# Nanobody mutations at the helical face of a PadR family regulator

The target is a PadR family transcriptional regulator from a TACK group archaeon. The nanobody's site on it is mostly helical, combining hydrophobic side chains, an acidic stretch and adjoining loops.

Target sequence: MIAMCGGKNCSHGGGCHGEERHICLKEVPVRGLLHLFILSLVKNGYVYGAEIYRALREKCGVEAPKALIYGLLRRMEHAGLIASSWDVEGGGPARRKYVISEEGLDYLKDSVENLRKAKGLIDILLTGNMGKQA

Starting nanobody: QVQLQESGGGLVQAGGSLRLSCAASGIILSSYFNAWYRQTPGKQRERIAIIYNSGTTRYVDSVKGRFTISRDDAKNTMYLQMNSLIPEDTAVYYCNLLSLGDVEGGNFWGRGTQVTVSS

This is the structural model for those sequences.
């Protein structure tokens, strides 16, 4: 469970602080990673907004409002990381289909490499043996 | 409170060089995608160079090999080095900062600086 946004709200009093665990994008220092999850999903064949939203929850354990995700998709398209077109191949209504761009592939590769370095640093921190022994 | 200050534009002869600067305050450039756009009269703004927050850089074909985008984090300033200028490079150049964070995104624009390349 990487990120969870439970039903409880920290604005409802002191019970939230120190006594319950809420794991969501705002409370974990993983801000700025959501678009990388989305980009990875698009690269791996999740090409409609509804699929991306569901996969974030079901495969990545990331819970975010639909409005945030659709806003990110638009901004990622404007940044050139993904492109969209109308898909009419199915028997239903046309849907906006996203595909990862060459820029998006390069950006994702570099970002993942940087994350691997950061994970190494996090592992050092979490193993706890960085202090001078007193 | 966010301010972008562009400089370095002007008139230059074909074959010449210019260096554009975009100094930022109220914001940390390395937290954003940093881009240069240009616009000629009657046309849409065109992104010509970008540094993603990963460090990846990309250029449109018309400027590859001639223009270089860079950033100095200590000065919180990004640059566009423009070499081998041609008259078709004449435009207003804008710096742009874009956030793809998971909270309300920021999208900030400079006021633009004119570059004119004479033949």
């Amino acid at each position: 469970m990487i990120a969870m946004c439970g039903g409880k709200n920290c604005s409802h009093g002191g019970g939230c602080h120190g006594e319950e665990r809420h794991i969501c994008l705002k409370e974990v220092p993983v801000r700025g990673l959501l678009h990388l999850f989305i980009l990875s999903l698009v690269k791996n064949g999740y090409v409609y907004g509804a699929e991306i939203y569901r996969a974030l929850r079901e495969k990545c354990g990331v819970e975010a409002p639909k409005a945030l995700i659709y806003g990110l998709l638009r901004r990622m398209e404007h940044a050139g990381l993904i492109a969209s077109s109308w898909d009419v191949e199915g028997g239903g209504p046309a849907r906006r289909k996203y595909v990862i761009s060459e820029e998006g592939l390069d950006y994702l590769k570099d970002s993942v490499e940087n994350l691997r370095k950061a994970k190494g640093l996090i592992d050092i921190l979490l193993t706890g043996n960085m202090g001078k022994q007193a | 409170q966010v301010q972008l200050q562009e400089s370095g534009g002007g008139l230059v002869q074909a074959g010449g060089s210019l260096r554009l600067s975009c100094a930022a305050s109220g914001i940390i450039l390395s937290s954003y995608f940093n881009a240069w756009y240009r616009q000629t009269p009657g046309k849409q703004r065109e992104r010509i160079a970008i540094i993603y927050n990963s460090g990846t850089t990309r250029y449109v074909d018309s400027v590859k090999g001639r223009f270089t985008i860079s950033r100095d984090d200590a000065k919180n300033t990004m640059y566009l080095q423009m070499n081998s200028l041609i008259p078709e490079d004449t435009a207003v150049y804008y710096c742009n900062l874009l956030s793809l964070g998971d909270v309300e995104g920021g999208n900030f624009w400079g006021r633009g600086t004119q570059v004119t390349v004479s033949s």

All structures and binding outcomes are computed, and none has been tested experimentally. Numbering is sequential along each chain and follows no antibody scheme.

Initially, binder Phe33 in CDR1 and Tyr52 in CDR2 cover target Leu81 and Tyr107. Binder Arg47 and Arg58 form salt bridges with target Glu103 and Asp106, respectively, while CDR3 lies near target His35 and Arg75.

## CDR3 and the aromatic core

Round 1 introduces L98R and L100F. Binder Leu98 grazes target Arg75 and Ala79, while Leu100 rests against target His35, Arg75 and Met76. Predicted affinity worsens, and the starting design stays. No reliable pose emerges, so contacts cannot explain the loss.

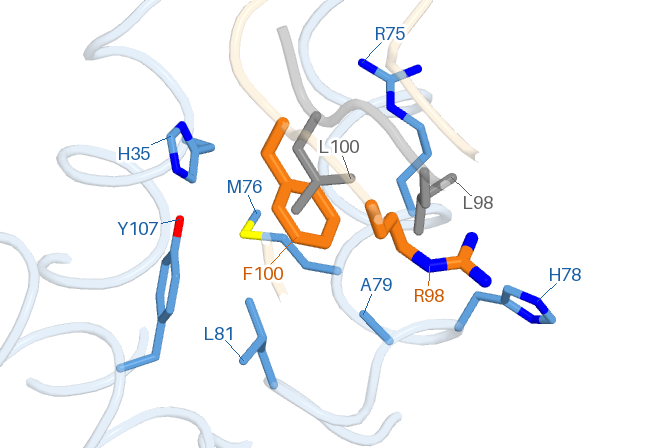
L98R and L100F near target His35, Arg75 and Ala79, with old side chains gray, new ones orange and target residues blue. These views use one predicted model apiece and draw its polar contacts as dashes; the text goes by what most predictions agree on, which may be fewer bonds.

Round 2 tests Y52F. Binder Tyr52 touches target Leu81 and Tyr107 and hydrogen bonds to Glu103. The predicted affinity roughly equals that of the best design so far, and tyrosine is retained. Phenylalanine keeps the packing without the hydrogen bond, suggesting that the hydroxyl contributes little here.

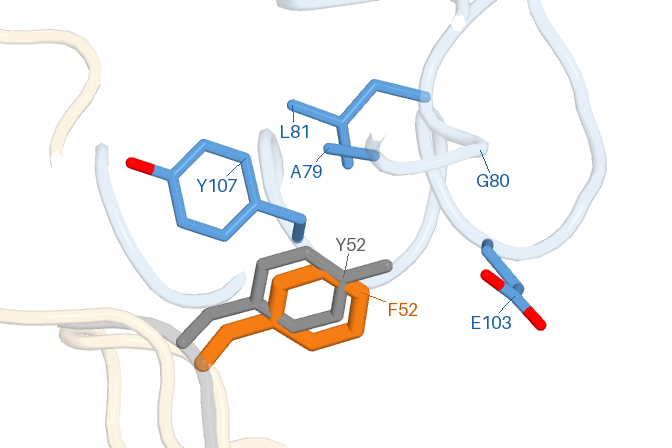
Y52F beside target Leu81, Glu103 and Tyr107.

Round 3 pairs T56S with V103I. Binder Thr56 hydrogen bonds to target Asp110, and Val103 brushes target Arg31, Leu68 and Arg75. The pair is a predicted winner for binding and is carried forward. Serine preserves the hydrogen bond, while isoleucine settles against target Leu68. Added hydrophobic contact may explain the gain, although neither mutation is isolated.

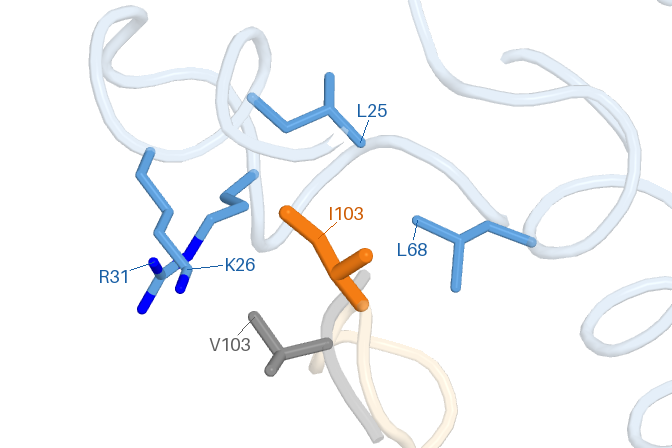
V103I near target Arg31 and Leu68.

Round 4 combines F33L and N107F. Binder Phe33 lies against target Ala79, Leu81 and Tyr107, whereas binder Asn107 only just reaches target His78. Binding is predicted to be looser than in the best design so far, so both are dropped. Leucine makes only faint contacts, and the new phenylalanine finds no stable partner. The pose shifts, and binder Arg47 and Tyr52 lose their bonds to target Glu103. The original ring may help seat the nanobody, but either mutation could be responsible.

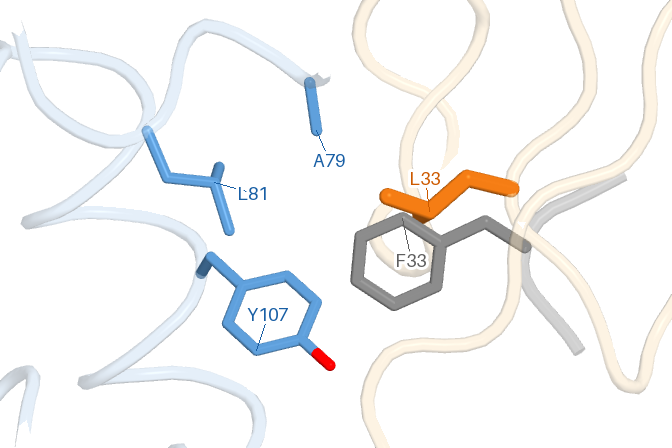
F33L beside target Ala79, Leu81 and Tyr107.

Round 5 makes L100I and G101T. Binder Leu100 contacts target His35, Arg75 and Met76, and Gly101 skims target Arg31 and Gly32. Compared with the best design so far, the pair produces tighter predicted binding and is kept. Isoleucine holds the same partners, and threonine adds packing against target His35. These beta-branched residues may also stiffen CDR3, though their contributions cannot be separated.

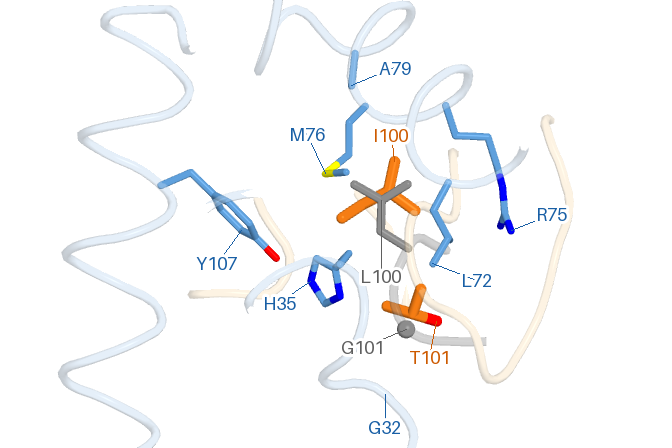
L100I and G101T near target His35, Arg75 and Met76.

## Around CDR2 and the acidic helix

Round 6 joins Y52F with T101I. Binder Tyr52 now touches target Glu103 and Tyr107, hydrogen bonding to the former, while Thr101 meets target His35. Predicted affinity worsens sharply, and neither mutation is kept. Phenylalanine retains only the packing against target Glu103, isoleucine touches target Gly32 and His35, and binder Asn53 loses its hydrogen bond to target Tyr107. Since Y52F alone is neutral in round 2, T101I or the changed background is the likelier cause.

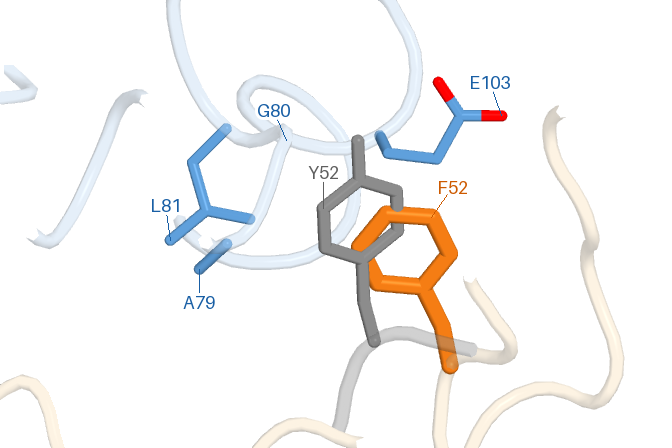
Y52F near target Ala79, Leu81 and Glu103, with the old binder laid onto the new pose.

Round 7 tests S54T. Binder Ser54 touches target Tyr107 and Asp110, and its backbone hydrogen bonds to target Asn114. The predicted affinity exceeds that of the best design so far, and the mutation is adopted. Threonine keeps the packing and extends it to target Ser111, although the backbone bond disappears. Its extra methyl group probably fills space along the helix.

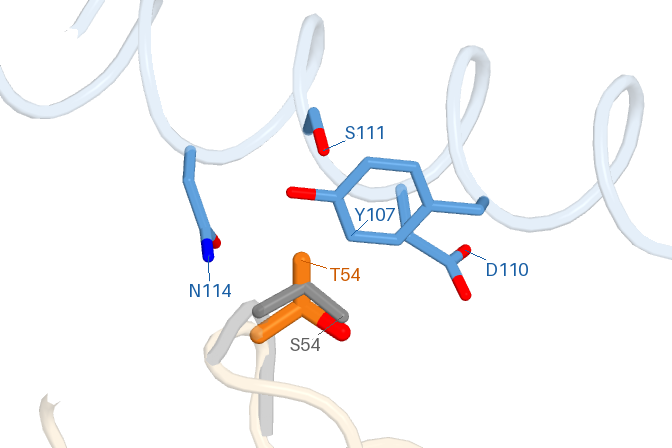
S54T beside target Tyr107, Asp110, Ser111 and Asn114.

Round 8 introduces S56D where binder Ser56 hydrogen bonds to target Asp110. The mutation is a heavy loser for predicted binding, so serine stays. Aspartate places a negative charge beside target Asp110, and binder Arg47 and Tyr52 lose their bonds to target Glu103. Repulsion between the carboxylates probably disturbs the fit along this acidic helix.

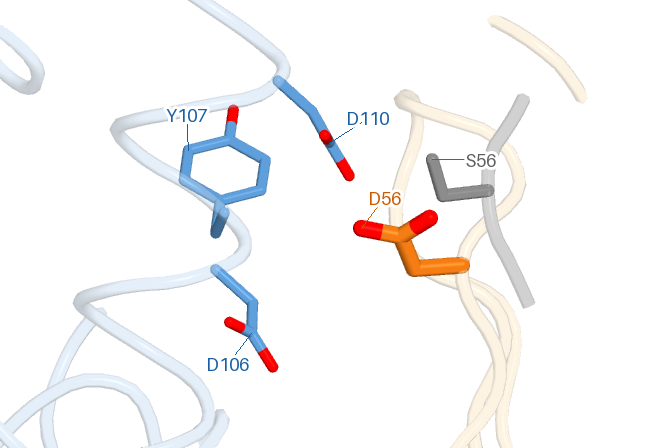
S56D near target Asp106, Tyr107 and Asp110.

Round 9 makes Y52T, replacing the binder tyrosine that contacts target Glu103 and Tyr107. Binding is expected to be far looser than in the best design so far, and the mutation is discarded. Threonine still touches target Tyr107 but no longer reaches Glu103. Because phenylalanine also lacks the hydrogen bond and is tolerated in round 2, the missing ring is the more plausible cause.

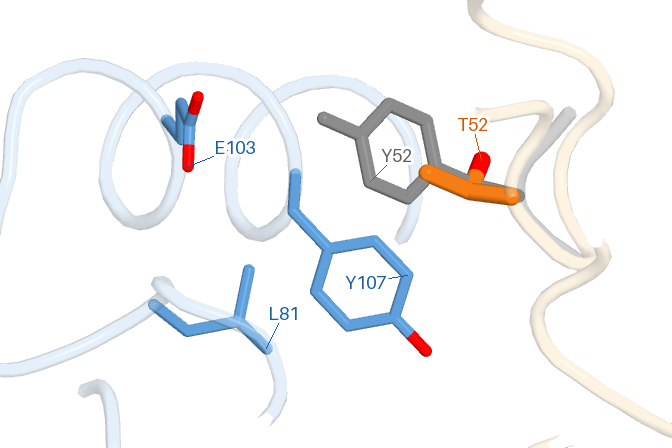
Y52T beside target Leu81, Glu103 and Tyr107.

Round 10 couples Y52I with L98F. Binder Tyr52 engages target Glu103 and Tyr107, and Leu98 now rests on target His78 and Ala79. The pair produces much looser predicted binding than the best design so far and is set aside. Phenylalanine adds contact with target Arg75, but isoleucine touches only target Tyr107, and binder Arg47 loses its salt bridge. The result fits a need for the ring at position 52, leaving the effect of L98F unresolved.

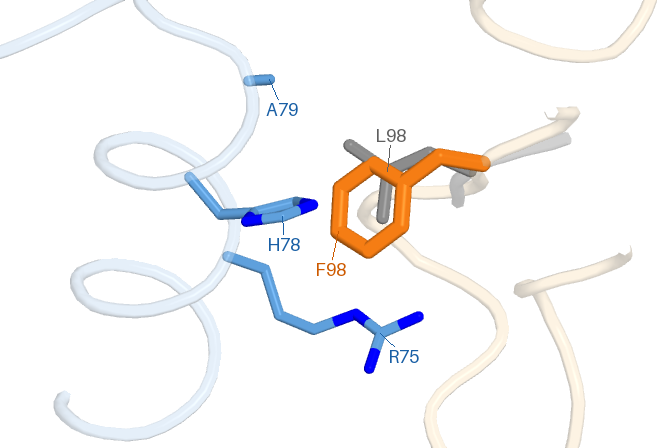
L98F beside target Arg75, His78 and Ala79.

## The CDR3 rim and its neighbours across the interface

Round 11 introduces I103L and N107L. Binder Ile103 now lies against target Arg31 and Gly32, and binder Asn107 hydrogen bonds to target His78. Predicted affinity is maintained, and the pair is not adopted. Binder Leu103 moves onto target Leu34, Leu68 and Leu72 and makes a backbone hydrogen bond to Arg75, while binder Leu107 leans on target His78. The new contacts apparently just offset those given up.

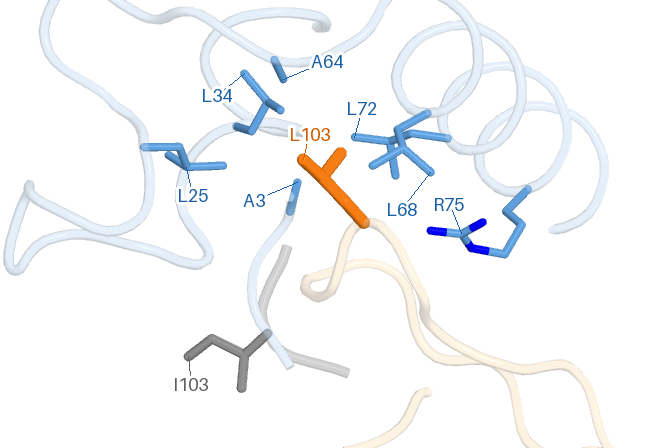
I103L near target Leu34, Leu68, Leu72 and Arg75, with the old binder laid onto the new pose.

Round 12 combines F33V and Y52N. Binder Phe33 covers target Ala79, Leu81 and Tyr107, while Tyr52 meets target Glu103 and Tyr107. The predicted affinity falls far short of that of the best design so far, and both rings are retained. Valine reaches only target Ala79. Asparagine hydrogen bonds to target Glu103 but lacks the tyrosine's packing, and binder Arg47 loses its salt bridge. A hydrogen bond seems unable to make up for the combined loss of aromatic surface.

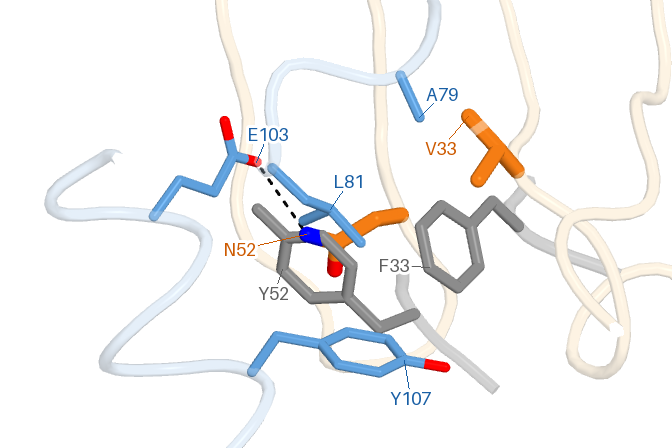
F33V and Y52N near target Ala79, Leu81, Glu103 and Tyr107.

Round 13 tests S56V with L98P. Binder Ser56 bonds to target Asp110, and Leu98 contacts target His78 and Ala79. The pair is a predicted loser for binding and is dropped. Valine merely grazes target Asp110, proline has no lasting contact, and the pose shifts, breaking bonds to target Glu103. Either the lost hydroxyl or proline's constraint on the CDR3 backbone could account for this.

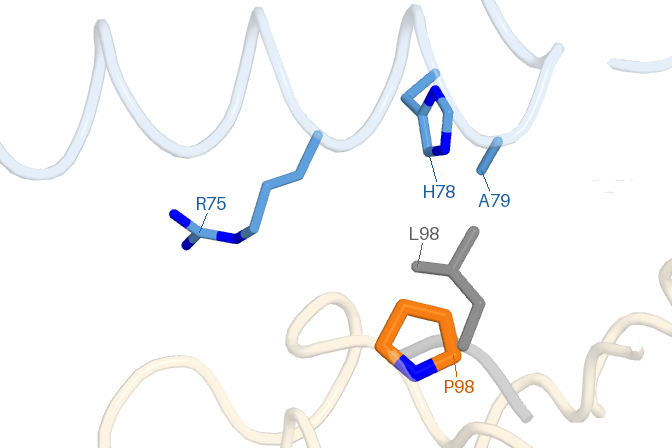
L98P near target Arg75, His78 and Ala79.

Round 14 makes D102H. Binder Asp102 hydrogen bonds to the backbone of target Gly32 and Leu34 and touches Leu34 and Leu68. Modelled binding is on par with the best design so far, so aspartate stays. Histidine gives up those contacts and forms a backbone hydrogen bond to target Arg75, which binder Thr101 loses. The loop seems able to adopt alternative arrangements of similar quality.

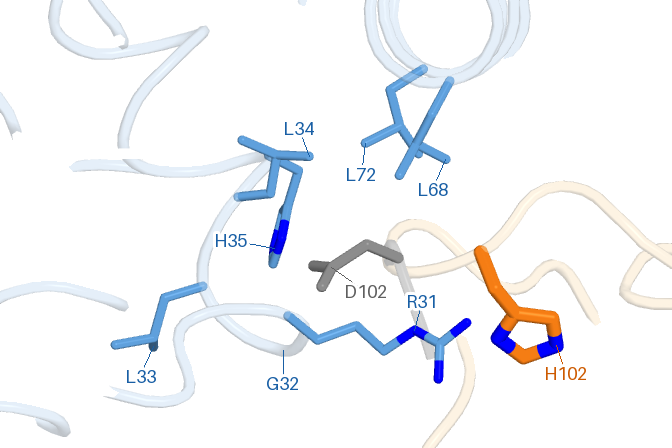
D102H near target Gly32, Leu34 and Leu68.

Round 15 pairs S56G with E104L. Binder Ser56 hydrogen bonds to target Asp110, while Glu104 scarcely reaches target Arg75. The pair produces looser predicted binding than the best design so far and is not kept. Neither new residue holds a stable contact, and binder Thr101 loses its packing against target His35. The missing serine hydrogen bond is a plausible cause, though E104L may contribute.

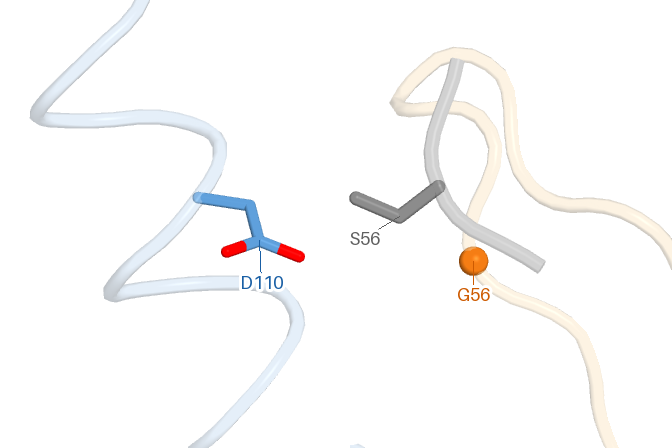
S56G beside target Asp110.

## The complete interface

The best design overall carries S54T, T56S, L100I, G101T and V103I. Its predicted binding is far better than that of the starting nanobody, and its interface is modelled with moderate confidence.

Final nanobody: QVQLQESGGGLVQAGGSLRLSCAASGIILSSYFNAWYRQTPGKQRERIAIIYNTGSTRYVDSVKGRFTISRDDAKNTMYLQMNSLIPEDTAVYYCNLLSITDIEGGNFWGRGTQVTVSS

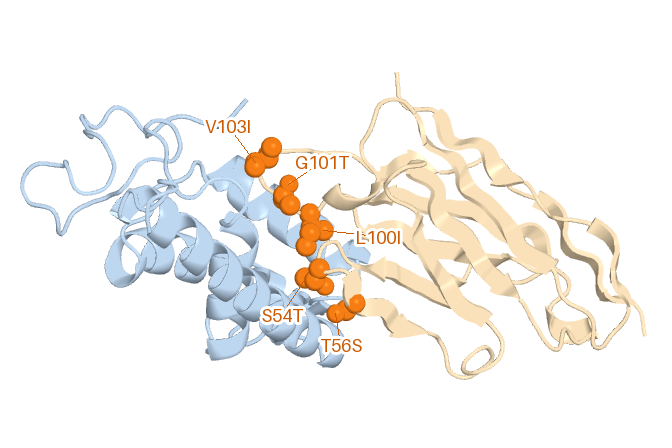
The final complex, with the target pale blue, the binder pale orange and side chains that differ from the start as orange spheres.

The predictions favor aromatic binder residues at positions 33 and 52, facing the surface formed by target Ala79, Leu81, Glu103 and Tyr107. The evidence is firmer for 52, since 33 never changes alone. Along the acidic helix, they favor threonine at binder position 54 and a small hydroxyl residue at 56, with binder Arg47 and Arg58 keeping their salt bridges.

In CDR3, they favor Ile100 together with Thr101 against target His35, and accept isoleucine or leucine at 103. Binder positions 102 and 107 also tolerate some change. The clearest things to avoid are a negative charge beside target Asp110 and a small replacement for binder Tyr52. Paired mutations also argue, less directly, against shrinking binder Phe33, removing the hydroxyl at 56, placing isoleucine at 101 or replacing Leu98.